User: The target is ATP synthase subunit delta from a Bacillota bacterium.

Target sequence: MNSSMCEGFAKALFSLTKKEDLLNVNLALDEVKKQMDENKDFSLFLLSYEVSTLQKQKVLNNVFSLFNLPHFVSFLSVLASYHGFDTFEKVIDDFHSLSDLELGIKRGIVYTRFHLSKSDLEKIEAAFEMKEKKTIKLKNIIDFNVIGGLKVSLDGEVYDYTIANRLNKLRASLIQGGNSNED

Starting minibinder: MSKVKKLRTRIKIAQAYNPEKWKEMVKKVIDEMDEEDEKEFIEIFGEDLFNFLLEVREEVERQ

The predicted pose of the binder on its target:
């Protein structure tokens, strides 16, 4: 599907979803994508032009009705009838953006050399929530170039708390006469 | 959305679409469950299903 059609599907699902259900629908969309990624034959089944829409609808109902989300299985079934699972990731991203705007959520990435515990990740999220006055959701990605500290990318802004960055700023300050008020 | 309902769905999809590895998925799912997850799973889906999945998990462990 083209970008406009993906946006249309995302808006349709969003319009049918109560505010209180938005997070659960986000998680449900992610779970469908996860199952397609982890089960190649399931993905091939949903992507096939040789499998009837009715067959796809029966399977989608059988496996995803357990989620008990109004309109969710029906949405997936309509998406299947438009062969829209080939652009499903774009539909998911568009829905997440609509949901985040409605819920006041900002999303970002925290880069560390080693995996962060859930507790440590929550502490970083809480610190940014105080700063941004919004709910902050961070994904931890391992970056072996981060030696000591961390780097956060949030809504197009980069917050570099690495040792390498601090040493670079100190070196630059020493070369240029030591006047740096970067914080 | 309930964690145990997601886990049940993962097993259903693996059983139907991943015949080579679904038993390993069962072991992975069971090993992710704490005591509260087990109680909720049994409450929703029944003890017979849970005991079957435990047998599959044990079968994988013995290999």

Reply: All structures and outcomes here are computed rather than measured.

User: What does T9N do to the binder?

Reply: Thr9, in the binder's first helix, hydrogen-bonds to the backbone of target Val63 and rests against Val63, Phe64 and Phe67. With Asn, predicted affinity falls sharply, and the mutant has no reliable bound position. A polar amide probably suits this hydrophobic patch poorly. The starting design remains the template.

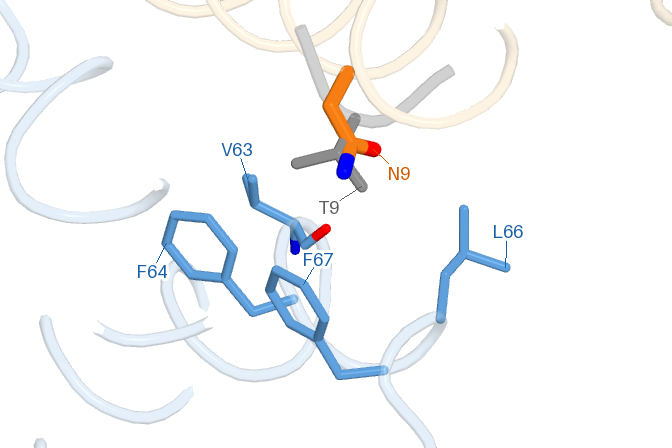
T9N near target Val63, Phe64, Leu66 and Phe67, with the old side chain gray, the new one orange and target residues blue. These views use one predicted model apiece and draw its polar contacts as dashes; some don't hold up in repeat predictions, and the text doesn't count them.

User: And T9V, replacing the same threonine?

Reply: The modelled interaction gets stronger. Val9 loses the hydrogen bond but keeps the packing and adds target Leu66, while binder Lys12 settles against target Asn62. Valine has threonine's shape with a methyl for the hydroxyl, so nonpolar contact seems worth more here than that bond. This mutant becomes the template.

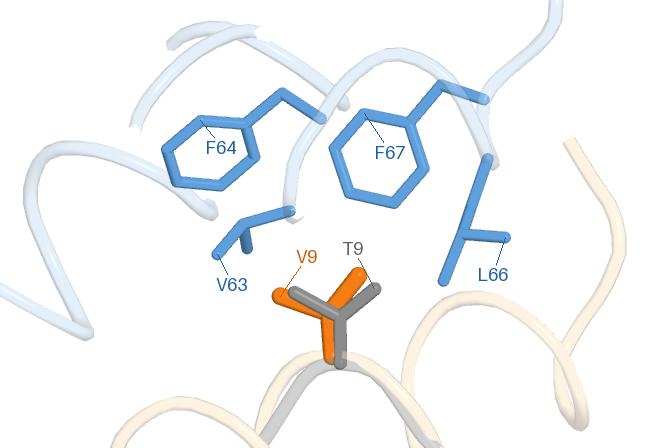
T9V beside target Val63, Phe64, Leu66 and Phe67.

User: What about V9R?

Reply: Val9 nestles among target Val63, Phe64, Leu66 and Phe67. Arginine is predicted to destabilize the complex severely, leaving its arrangement uncertain. A long, charged side chain is likely hard to bury there, and Val9 stays.

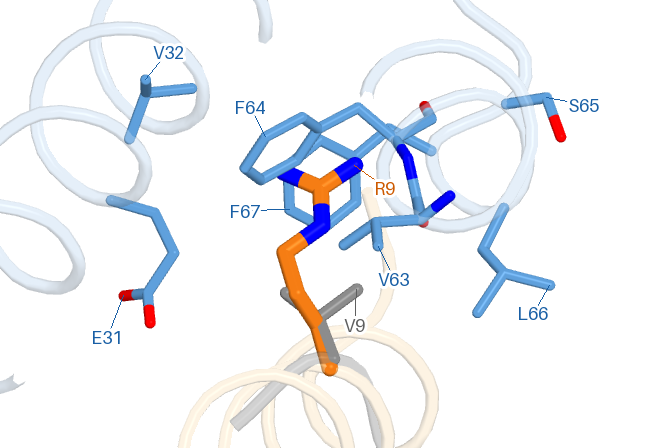
V9R laid onto the template's pose, near target Glu31, Val63, Phe64 and Phe67.

User: How does R10K fare?

Reply: Binder Arg10 forms a salt bridge with target Glu31 and lies against Glu31 and Gln35. The modelled interaction gets much weaker with lysine. Lys10 loses those contacts and sits near the like charge of target Lys34, although binder Lys12 gains contact with target Leu66. Positive charge alone seems insufficient without arginine's reach and broad guanidinium group.

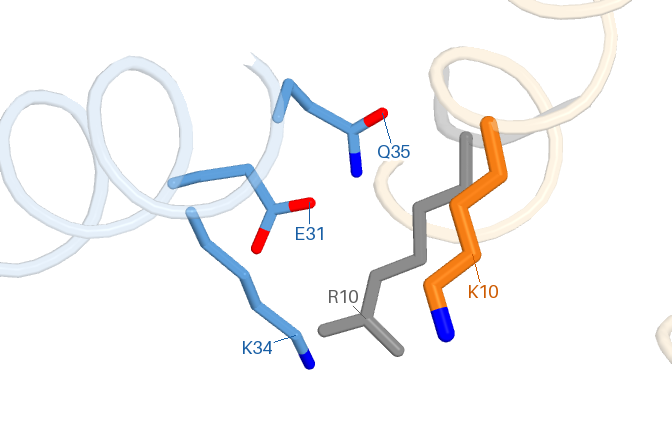
R10K with target Glu31, Lys34 and Gln35.

User: What happens with M1R?

Reply: Met1, in the loop before the binder's first helix, touches target Leu27, Ala28 and Phe67, and makes a backbone hydrogen bond to Asn24. Predicted affinity falls. Arg1 finds no lasting contact, and binder Arg10 loses touch with target Gln35. Methionine's nonpolar side chain probably holds this end down, so it is kept.

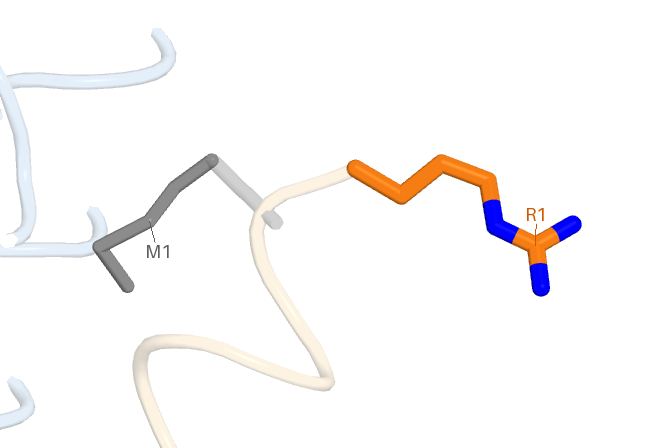
M1R with the old binder laid onto the new pose and no target residue close enough to draw.

User: And I13K?

Reply: Binder Ile13 lies between target Gln35 and Asn39 and the hydrophobic Phe42, Val63 and Phe64. Lysine is predicted to destabilize the complex greatly, and no dependable binding mode emerges. Burying a charge at this central spot is the likely cost.

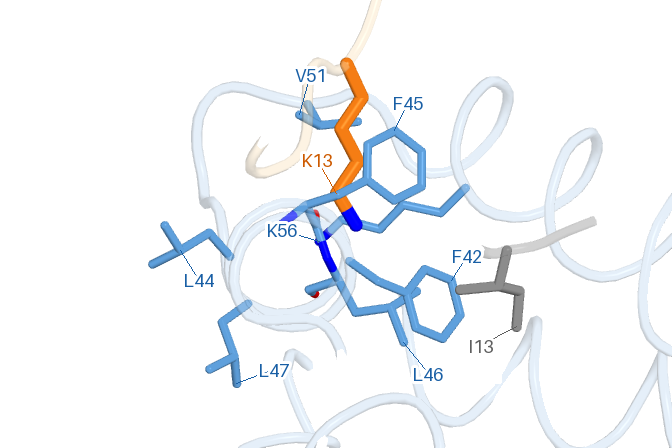
I13K laid onto the template's pose, with target residues including Phe42, Phe45 and Val51.

User: What does K6I do?

Reply: Lys6, in the binder's first helix, rests against target Glu31 without a salt bridge. Predicted affinity rises with isoleucine. Ile6 touches the same residue, and binder Arg10 loses its contact with target Gln35, so the contacts do not explain the gain. A nonpolar side chain may simply sit better near target Phe67. Ile6 joins Val9 in the template.

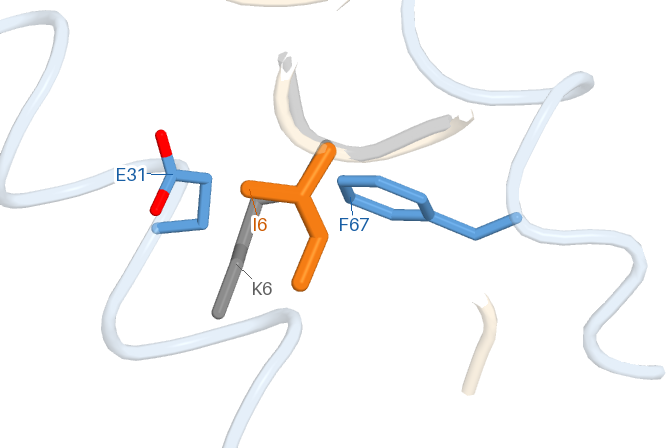
K6I beside target Glu31 and Phe67.

User: How about Y17F?

Reply: Tyr17, farther along the same helix, meets target Asp41, Phe42 and Phe45. Removing its hydroxyl is predicted to stabilize the complex. Phe17 keeps those neighbours and also reaches target Val59, though binder Lys12 no longer leans on target Asn62. The hydroxyl had no hydrogen bond to the target, so a plain ring probably suits this largely hydrophobic site better. Phe17 is carried forward.

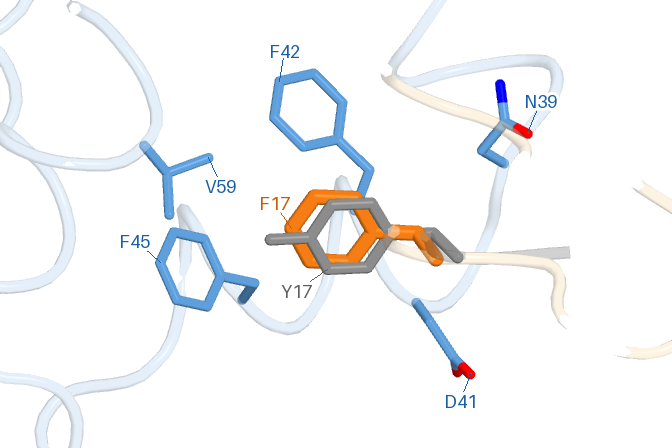
Y17F among target Asp41, Phe42, Phe45 and Val59.

User: What is the effect of K5I?

Reply: Binder Lys5 only grazes target Leu66, Phe67 and Asn68. The modelled interaction gets weaker with this substitution. Yet Ile5 sits more firmly against Leu66 and Phe67, and binder Lys12 regains its packing with target Asn62, so the contacts do not account for the loss. This edge position may favor a flexible, water-friendly side chain. Lys5 stays.

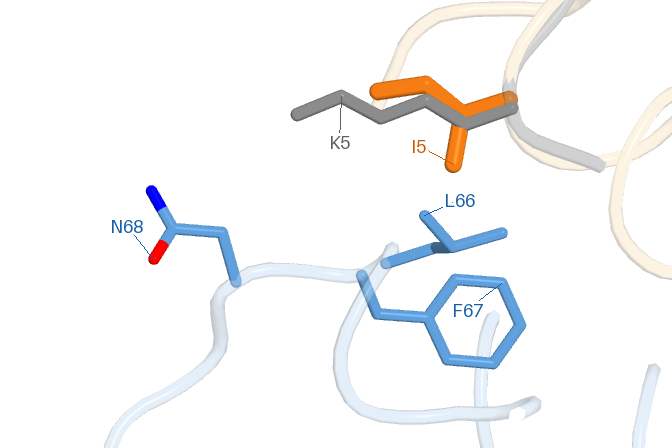
K5I next to target Leu66, Phe67 and Asn68.

User: And I6V?

Reply: In the current template, Ile6 touches target Glu31 and Phe67. Predicted affinity is about the same with valine. Val6 reaches both residues, suggesting that isoleucine's extra carbon adds little. The template keeps Ile6.

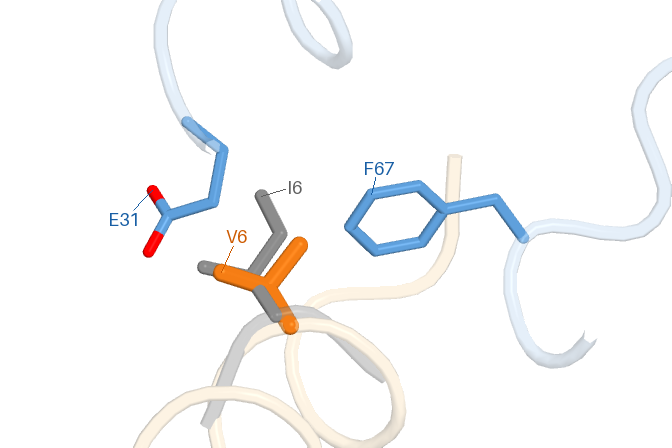
I6V beside target Glu31 and Phe67.

User: What does I13K do now that the template has Ile6 and Phe17?

Reply: Ile13 here contacts target Gln35, Asn39, Phe42 and Val63. Predicted affinity again falls steeply, with no trustworthy placement of the binder. The substitutions on either side apparently do not make room for a charge.

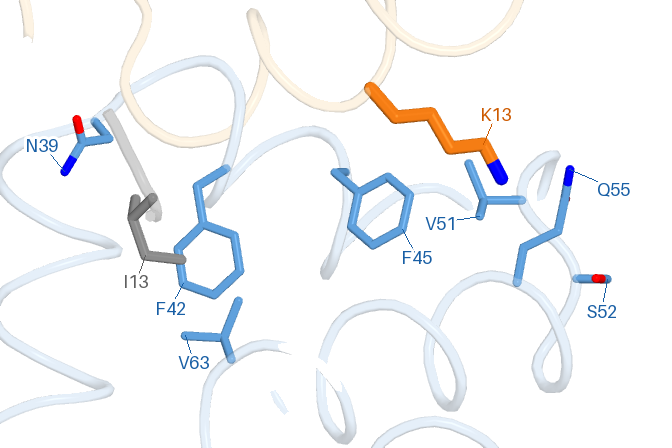
I13K laid onto the template's pose, with target residues including Asn39, Phe42, Phe45 and Val63.

User: What about R10G?

Reply: Arg10 now bridges to target Glu31 and lies along Glu31 and Lys34, close to the latter's positive charge. Glycine makes the modelled interaction far weaker, and the bound arrangement is unresolved. It cannot form the salt bridge and may also loosen the helix.

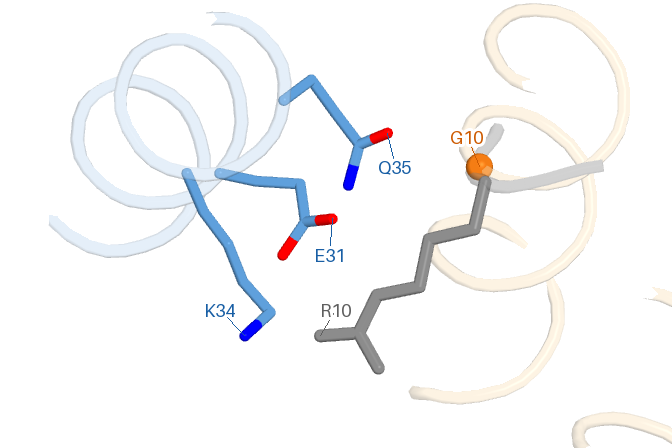
R10G laid onto the template's pose, near target Glu31, Lys34 and Gln35.

User: And R10H, at that same salt bridge?

Reply: Histidine is predicted to destabilize the complex heavily. His10 ends up against target Val59 and Asn62, hydrogen-bonding to Asn62, which suggests the binder has shifted. Shorter and mostly uncharged, it probably cannot hold Glu31 as arginine does.

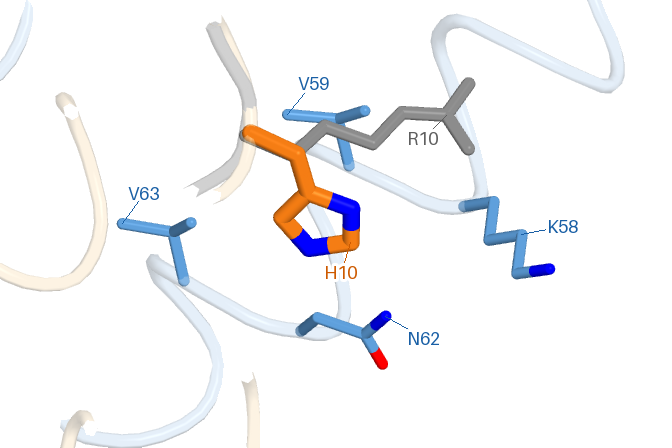
R10H with the old binder laid onto the new pose, near target Lys58, Val59, Asn62 and Val63.

User: How does I13E fare?

Reply: It replaces the isoleucine touching target Gln35, Asn39, Phe42 and Val63, and predicted affinity falls a long way. Glu13 stays against Gln35, Asn39 and Phe42 and hydrogen-bonds to Asn39, but loses Val63. Taken with the lysine mutants, this suggests that either charge is costly here, even with a hydrogen bond in return.

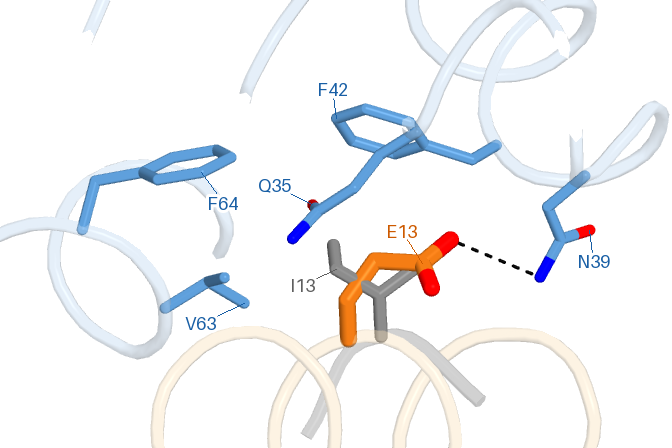
I13E among target Gln35, Asn39, Phe42, Val63 and Phe64.

User: What happens with R10Q?

Reply: Glutamine replaces the arginine that pairs with target Glu31 and flanks Lys34. The modelled interaction gets much weaker, and the binder cannot be placed with confidence. A neutral amide avoids repelling Lys34 but forfeits the salt bridge, which seems to matter more. Arg10 stays.

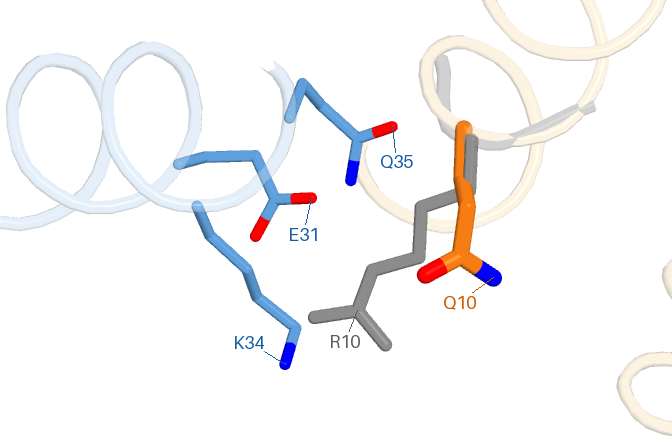
R10Q laid onto the template's pose, near target Glu31, Lys34 and Gln35.

User: And K5R?

Reply: Lys5 makes only glancing contact with target Leu66, Phe67 and Asn68. Arginine leaves predicted affinity essentially unchanged. Arg5 hydrogen-bonds to the backbone of Leu66 and rests on Phe67 and Asn68. Elsewhere, binder Arg8 loses target Leu66, binder Arg10 loses its packing on target Lys34, and binder Lys12 trades its hydrogen bond to target Asn62 for packing. Gains and losses may cancel, and the template is unchanged.

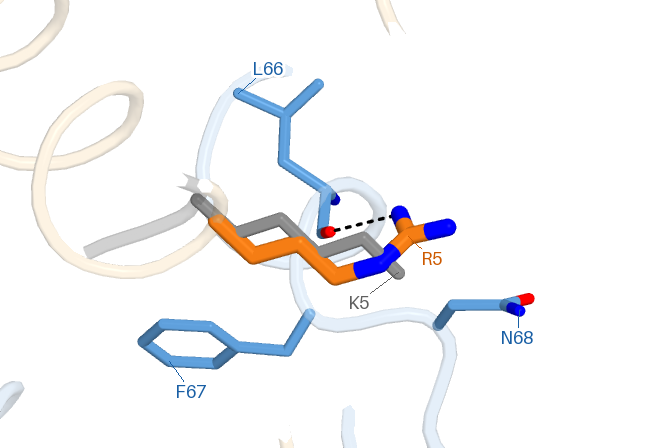
K5R next to target Leu66, Phe67 and Asn68.

User: Which design is best overall?

Reply: It is the template carrying K6I+T9V+Y17F. Its predicted affinity is far above that of the starting design, and its interface is modelled with confidence.

Best design: MSKVKILRVRIKIAQAFNPEKWKEMVKKVIDEMDEEDEKEFIEIFGEDLFNFLLEVREEVERQ

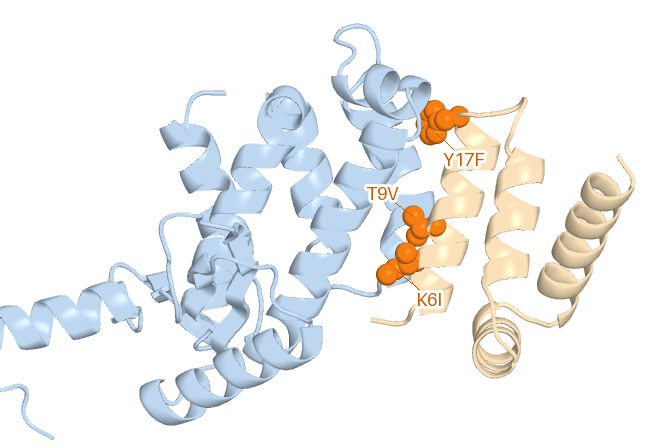
The whole complex, with the target pale blue, the binder pale orange and side chains that differ from the start as orange spheres.

User: What does this target want from a binder?

Reply: The predictions favor a helix with a nonpolar face. Binder position 9 suits a small hydrophobic side chain such as valine, against target Val63, Phe64, Leu66 and Phe67. Position 13 suits isoleucine, against target Phe42 and Val63, and position 17 suits phenylalanine, against target Phe42, Phe45 and Val59. Position 6 takes isoleucine or valine, and Met1 covers target Leu27, Ala28 and Phe67.

Beside that face, the predictions favor arginine at binder position 10 to pair with target Glu31; lysine, histidine, glutamine and glycine all fall far short. At the rim, position 5 accepts lysine or arginine better than isoleucine. They disfavor charge at position 13, arginine at position 1, and asparagine or arginine at position 9. Extra contacts or a new hydrogen bond do not by themselves raise predicted affinity.